# Recognition of a blue copper domain by a minibinder

The target was a blue (type 1) copper domain-containing protein from Rhodospirillales, possibly represented here by a single domain. Its site combined lysine and arginine side chains with nonpolar loop residues and exposed backbone.

Target sequence: MKYFGFKASTGAAALVAVGGLGAISAFASTSHVISQAEKAFSTKKMEVAVGDSITFVNDDKVKHNIVIKKMDVSSGIQKPGEKIDVLFDKNGKFKVRCGIHPKMKVTVVVK

Starting 75-residue binder: QFYFYYFYKGKLFYYNYDYPTVEQMYLEYLEEEAKKNGKPLPEELTEETMQNFMENHMRQLMEEYAKDELEEEQQ

Initially, the binder's two helices and second strand met the target's G99–I100–P102 loop and basic residues including K39, K63, K69, K95 and R97. All structures and changes in binding were computed predictions, not measurements. Each step applied substitutions to the incumbent, the best design so far, and only improvements were carried forward.

## 1. Y19L, V22I, E28Q

Together, Y19L, V22I and E28Q were predicted to disfavor binding. No reliable pose emerged. Of these first-helix residues, only E28 had steadily engaged the target, pairing with K39 and hydrogen-bonding to H101, so losing its charge may have contributed.

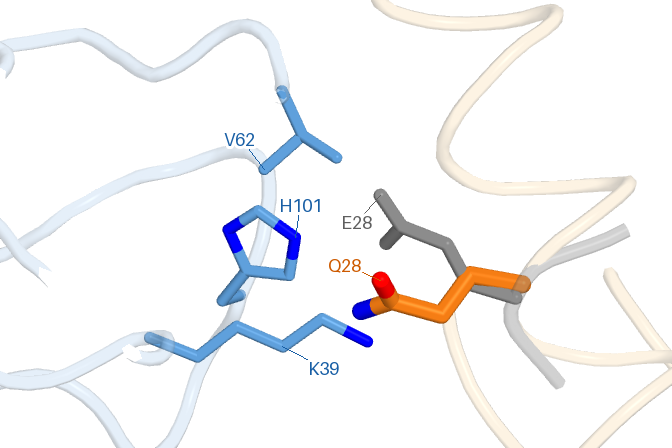
E28Q overlaid on the earlier pose, with the old side chain gray, the new orange, and target K39, V62 and H101 blue. Each close-up shows one of several predicted models, with close polar atoms joined by dashes; some don't hold up in repeat predictions, and the text doesn't count them.

## 2. Y6E, Y65E

With Y6E and Y65E, predicted affinity went up, making this the incumbent. On the first strand, previously unengaged position 6 gained a salt bridge to target K69. On the second helix, Y65 had rested against target V67, K69 and R97; in a shifted pose, glutamate formed salt bridges with the latter two. Charge complementarity probably helped, though neither substitution was tested alone.

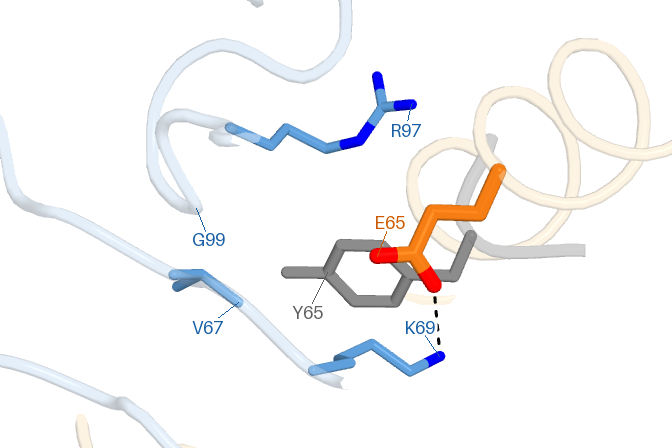
Y65E beside target V67, K69 and R97.

## 3. E64N, D68N

The prediction for E64N and D68N was a large loss of binding. In the second helix, E64 had lain against target P102 and K103, while D68 had paired with target R97 and K105. Neutral amides cannot form salt bridges, a plausible cause, although the variant's placement was uncertain.

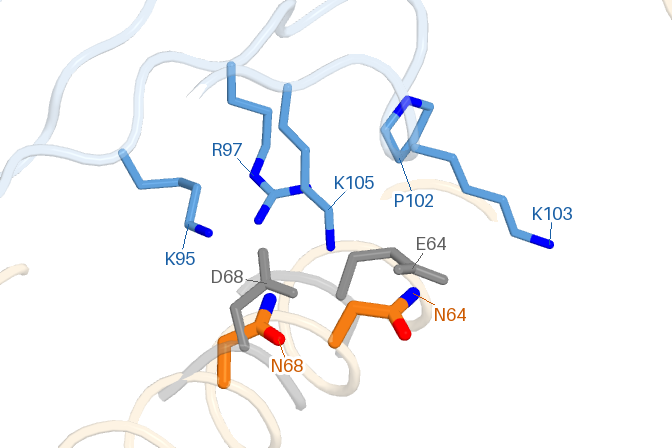
E64N and D68N overlaid on the earlier pose near target R97, P102, K103 and K105.

## 4. Q24I, L61S, E64Q

Q24I, L61S and E64Q were expected to make the binder weaker than the incumbent. Isoleucine lost glutamine's hydrogen bond to the target K63 backbone. Where leucine had covered target R97, G99 and P102, the small, polar serine reached only P102. Binder position 64 kept its partners despite a shifted pose, suggesting that the other changes mattered more.

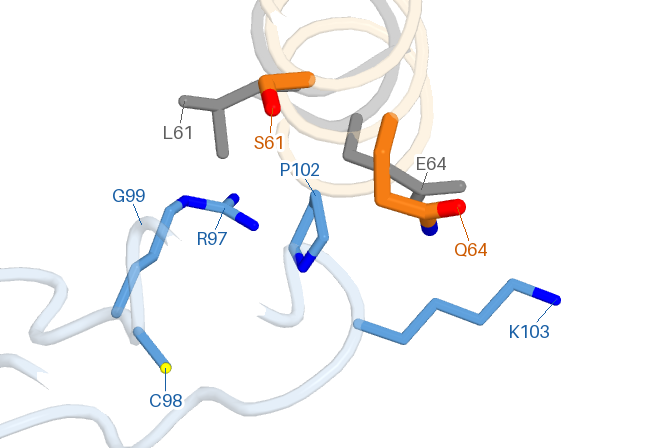
L61S and E64Q beside target R97, G99, P102 and K103.

## 5. E6P, Q24L, E64S

In combination, E6P, Q24L and E64S appeared to disfavor modelled binding strongly. The binder could not be placed reliably. Proline removed an acid serving target K69 and may have distorted the first strand, while leucine lacked glutamine's ability to hydrogen-bond to target K63.

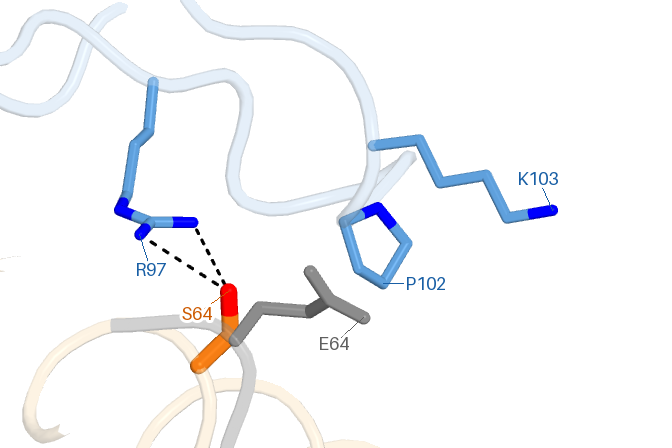
E64S with target R97, P102 and K103.

## 6. E6D, Y8F, L61V

With E6D, Y8F and L61V, computed affinity went down. Aspartate kept the charge but only grazed target K69, phenylalanine lost tyrosine's contacts with target K69 and K70, and valine retained only target P102. Each side chain was shorter, suggesting a problem of reach.

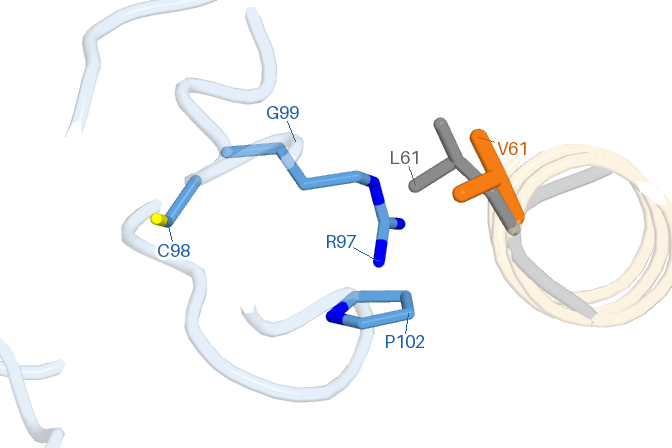
L61V beside target R97, G99 and P102.

## 7. E6A, F13L, E72L

The computed verdict on E6A, F13L and E72L was a large loss. On the second strand, F13 had spanned target V67, K69, D72, V73 and S74; leucine held none of them steadily, perhaps for want of a broad ring. The other substitutions removed salt bridges to target K69 and K95, and the pose shifted.

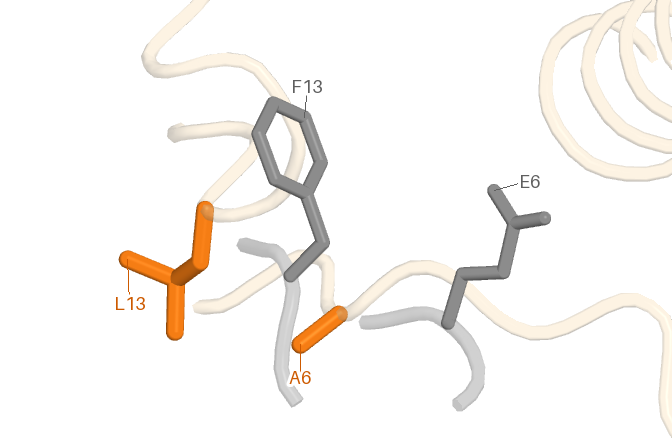
F13L and E6A, with the old binder overlaid on the new pose and no target residue near enough to draw.

## 8. F13M, Y17H, D68S

F13M, Y17H and D68S were predicted to leave binding far weaker. The binder docked differently. Methionine abandoned phenylalanine's patch, histidine lost tyrosine's hydrogen bond to the target G99 backbone, and serine replaced salt bridges to target R97 and K105 with presumably weaker hydrogen bonds.

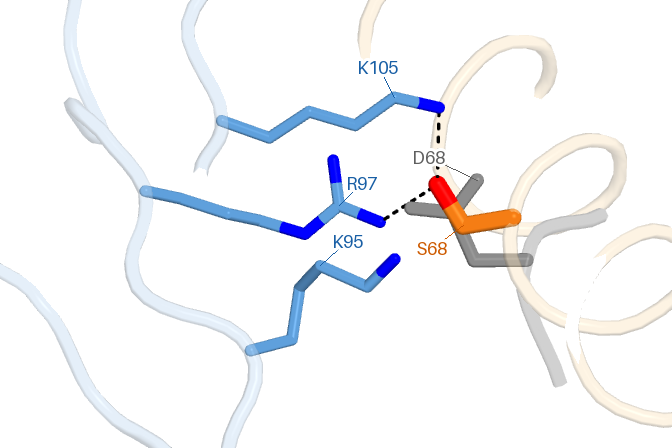
D68S beside target K95, R97 and K105.

## 9. K9G, Y14P, N16K

Taken together, K9G, Y14P and N16K appeared to favor modelled binding, and all were retained. The second strand now engaged target S74 twice: the P14 backbone hydrogen-bonded to it, and K16 bonded to its backbone. Proline's rigidity may have helped position the strand. Binder loop residue G9 made no lasting contact, but nearby K11 gained a salt bridge to target D72.

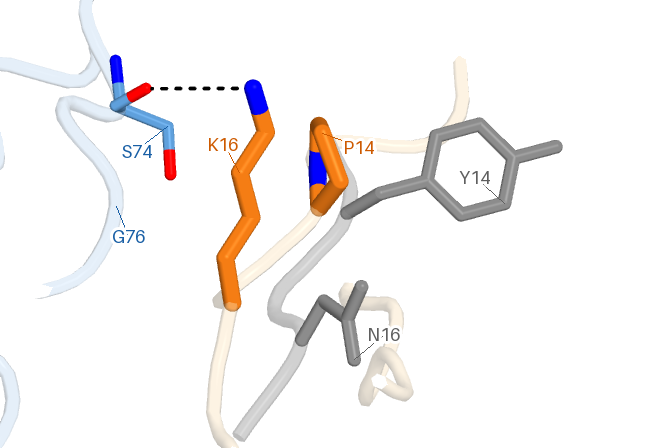
N16K and Y14P beside target S74 and G76.

## 10. E6K, F13V

With E6K and F13V, predicted affinity fell sharply. Both positions disengaged, the pose shifted, and both hydrogen bonds to target S74 disappeared. Lysine was probably repelled by target K69, while valine offered much less packing surface than phenylalanine.

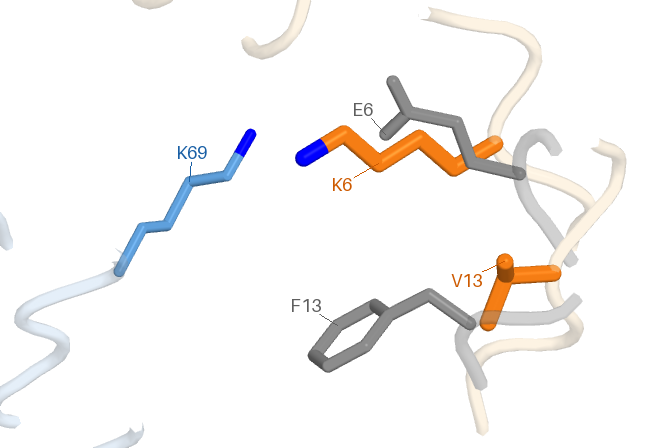
F13V and E6K near target K69, with the old binder overlaid on the new pose.

## 11. E28P, E64A, E72D

The prediction for E28P, E64A and E72D was a large loss. Without a dependable pose, the cause remained uncertain. Proline may have disrupted the first helix while removing the partner of target K39; the other substitutions shortened side chains that had reached target P102, K103 and K95.

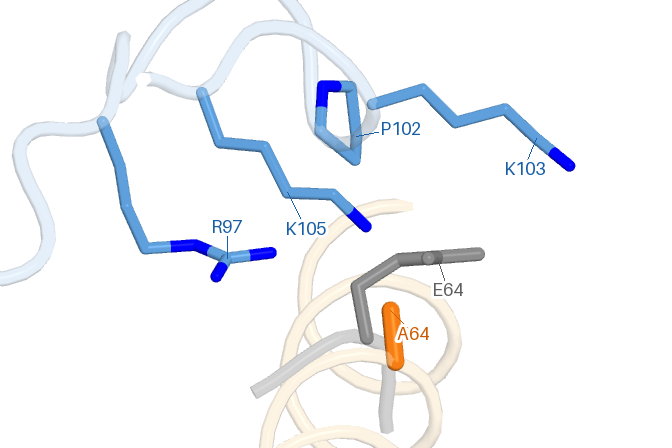
E64A overlaid on the earlier pose near target R97, P102, K103 and K105.

## 12. Y17F, P20I, Q60K

Y17F, P20I and Q60K were expected to strengthen binding, and the variant became the incumbent. Phenylalanine surrendered the hydrogen bond to target G99 but lay against both G99 and I100, plausibly a good nonpolar match. Position 20 still skimmed target K63, and position 60 still met target P102. Binder T21 and Q24 gained hydrogen bonds to target K63, although Q24 lost its bond to that residue's backbone. No single substitution could be credited.

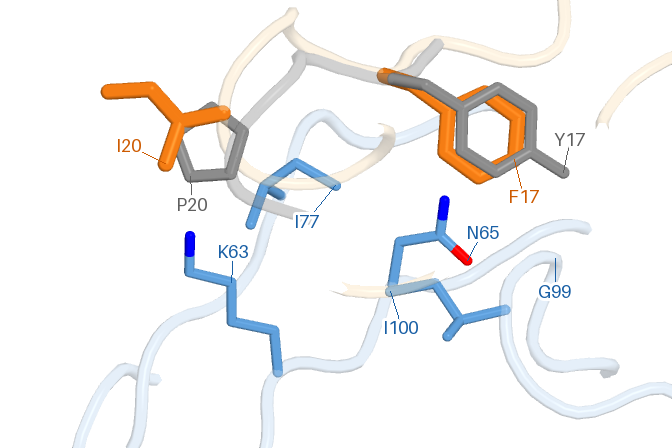
Y17F and P20I beside target K63, I77, G99 and I100.

## 13. E28R, T49V, L61V

Together, E28R, T49V and L61V appeared neutral for predicted binding, so the incumbent stayed. Neither E28 nor T49 had a steady target partner by then. Arginine brought like charge near target K39 and valine lost contact with target G99, yet the combination was tolerated.

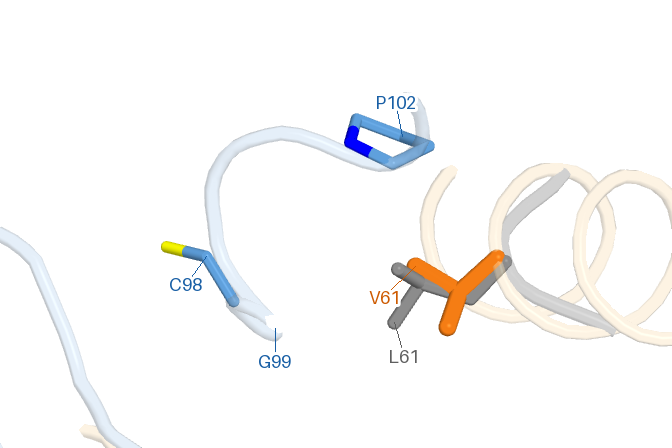
L61V beside target C98, G99 and P102.

## 14. K16H, F17Y, E64R

With K16H, F17Y and E64R, computed affinity dropped steeply. In a shifted pose, histidine left target S74 and S75, while tyrosine regained its bond to target G99 but lost I100. Arginine no longer touched target K103, possibly through charge repulsion.

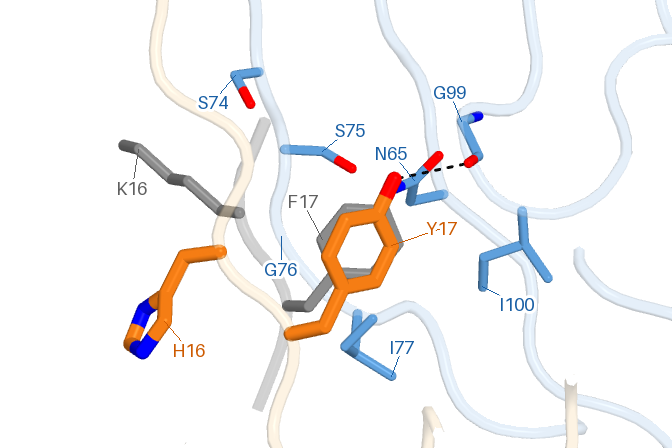
F17Y and K16H beside target S74, S75, G99 and I100.

## 15. F13V, K60R, E64D

The modelled result of F13V, K60R and E64D was a large loss. No trustworthy pose was found. Both helix substitutions, at positions facing target P102, preserved charge, so suspicion fell on the missing aromatic ring, although altered side-chain lengths may also have mattered.

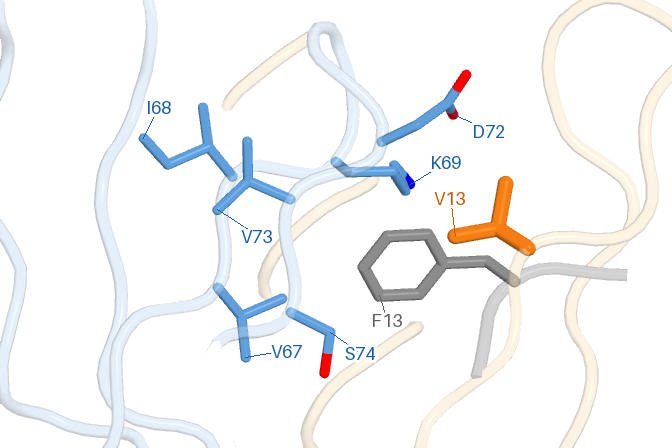
F13V with target V67, K69, D72, V73 and S74.

## 16. P14Y, H57F

P14Y and H57F were predicted to weaken binding greatly. Position 14 lost its backbone hydrogen bond to target S74 as the pose shifted. On the second helix, phenylalanine preserved histidine's packing against target I100 and P102 but could not bond to the G99 backbone. Packing apparently did not compensate for these polar links.

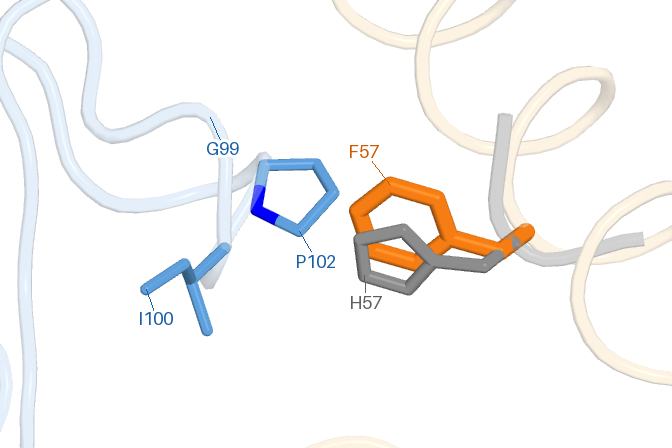
H57F beside target G99, I100 and P102.

## 17. Y8F, K16S, L61V

Collectively, Y8F, K16S and L61V appeared to disfavor computed binding strongly. F8 still met target K69 and K70, and L61V, which again lost target G99, had been tolerated in step 13. This tentatively implicated serine, which failed to reach target S74 and S75. The shifted binder also lost its K11 salt bridge and P14 hydrogen bond.

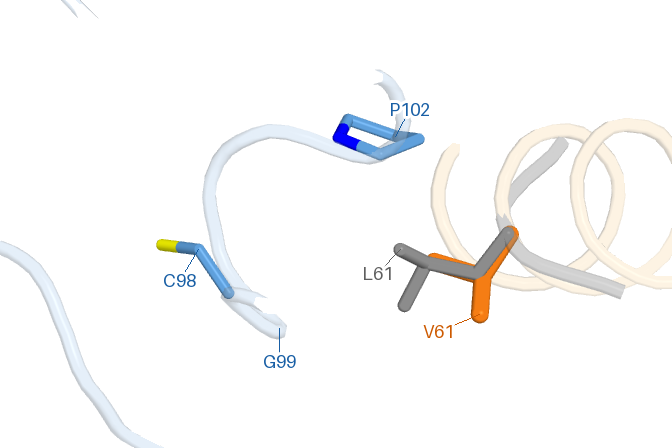
L61V with target C98, G99 and P102.

## 18. Y8Q, T21Y, Q24P

With Y8Q, T21Y and Q24P, predicted affinity fell far below the incumbent's. The pose was unresolved. Binder T21 and Q24 had both hydrogen-bonded to target K63, an arrangement that a bulky ring and a helix-breaking proline probably disrupted. Glutamine also removed the ring facing target K69 and K70.

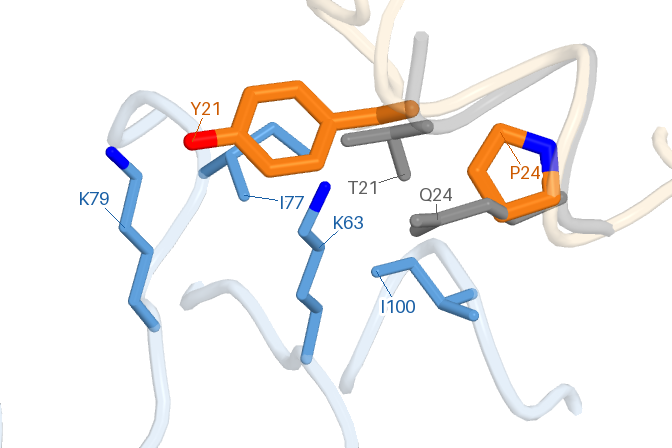
T21Y and Q24P overlaid on the earlier pose near target K63, I77 and I100.

## 19. Y8D, K16Q

The prediction for Y8D and K16Q was a large loss. Despite its complementary charge, aspartate did not engage target K69 and K70, suggesting that tyrosine's surface and reach mattered. Glutamine hydrogen-bonded to the target S74 backbone but lacked lysine's packing against S74 and S75.

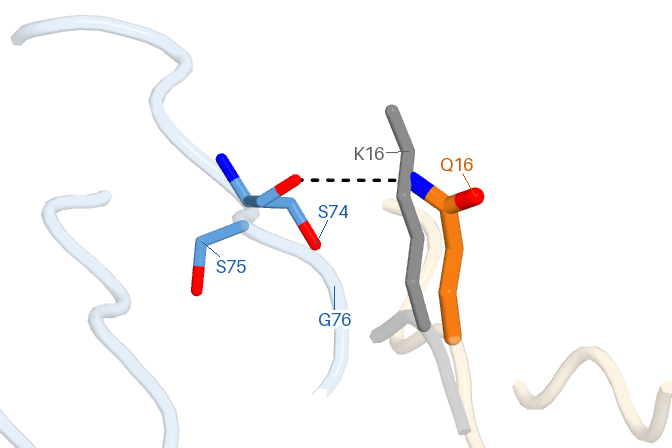
K16Q beside target S74, S75 and G76.

## The resulting design

The best design came from step 12. It carried Y6E, K9G, Y14P, N16K, Y17F, P20I, Q60K and Y65E, and was predicted to bind far better than the start, with a confidently modelled interface.

Final sequence: QFYFYEFYGGKLFPYKFDYITVEQMYLEYLEEEAKKNGKPLPEELTEETMQNFMENHMRKLMEEEAKDELEEEQQ

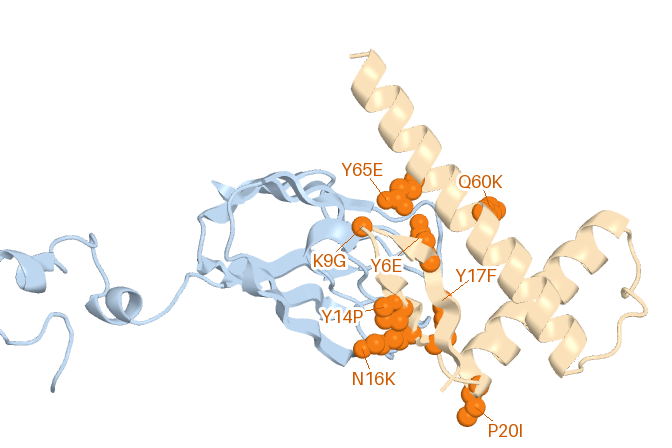
The final complex, with the target pale blue, the binder pale orange and side chains differing from the start as orange spheres.

The predictions favored acids facing the target's basic residues: binder E6 and E65 at K69, D68 at R97 and K105, and E72 at K95. They also favored aromatic packing, with binder F13 across the target's V67–S74 stretch, Y8 against target K69 and K70, and F17 against target G99 and I100.

The preferred contacts also included binder P14 and K16 at target S74, binder T21 and Q24 hydrogen-bonding to target K63, and binder H57 bonding to the target G99 backbone. Binder L61 and E64 lay against target P102, with valine tolerated at position 61 in one combination.

Because substitutions came in groups, these individual preferences remained inferences. On balance, the predictions argued against replacing the binder's F13 ring with a nonaromatic side chain, neutralizing, reversing or shortening E6 or E64, neutralizing D68, shortening Y8 or K16, and placing proline at helical positions 24 or 28.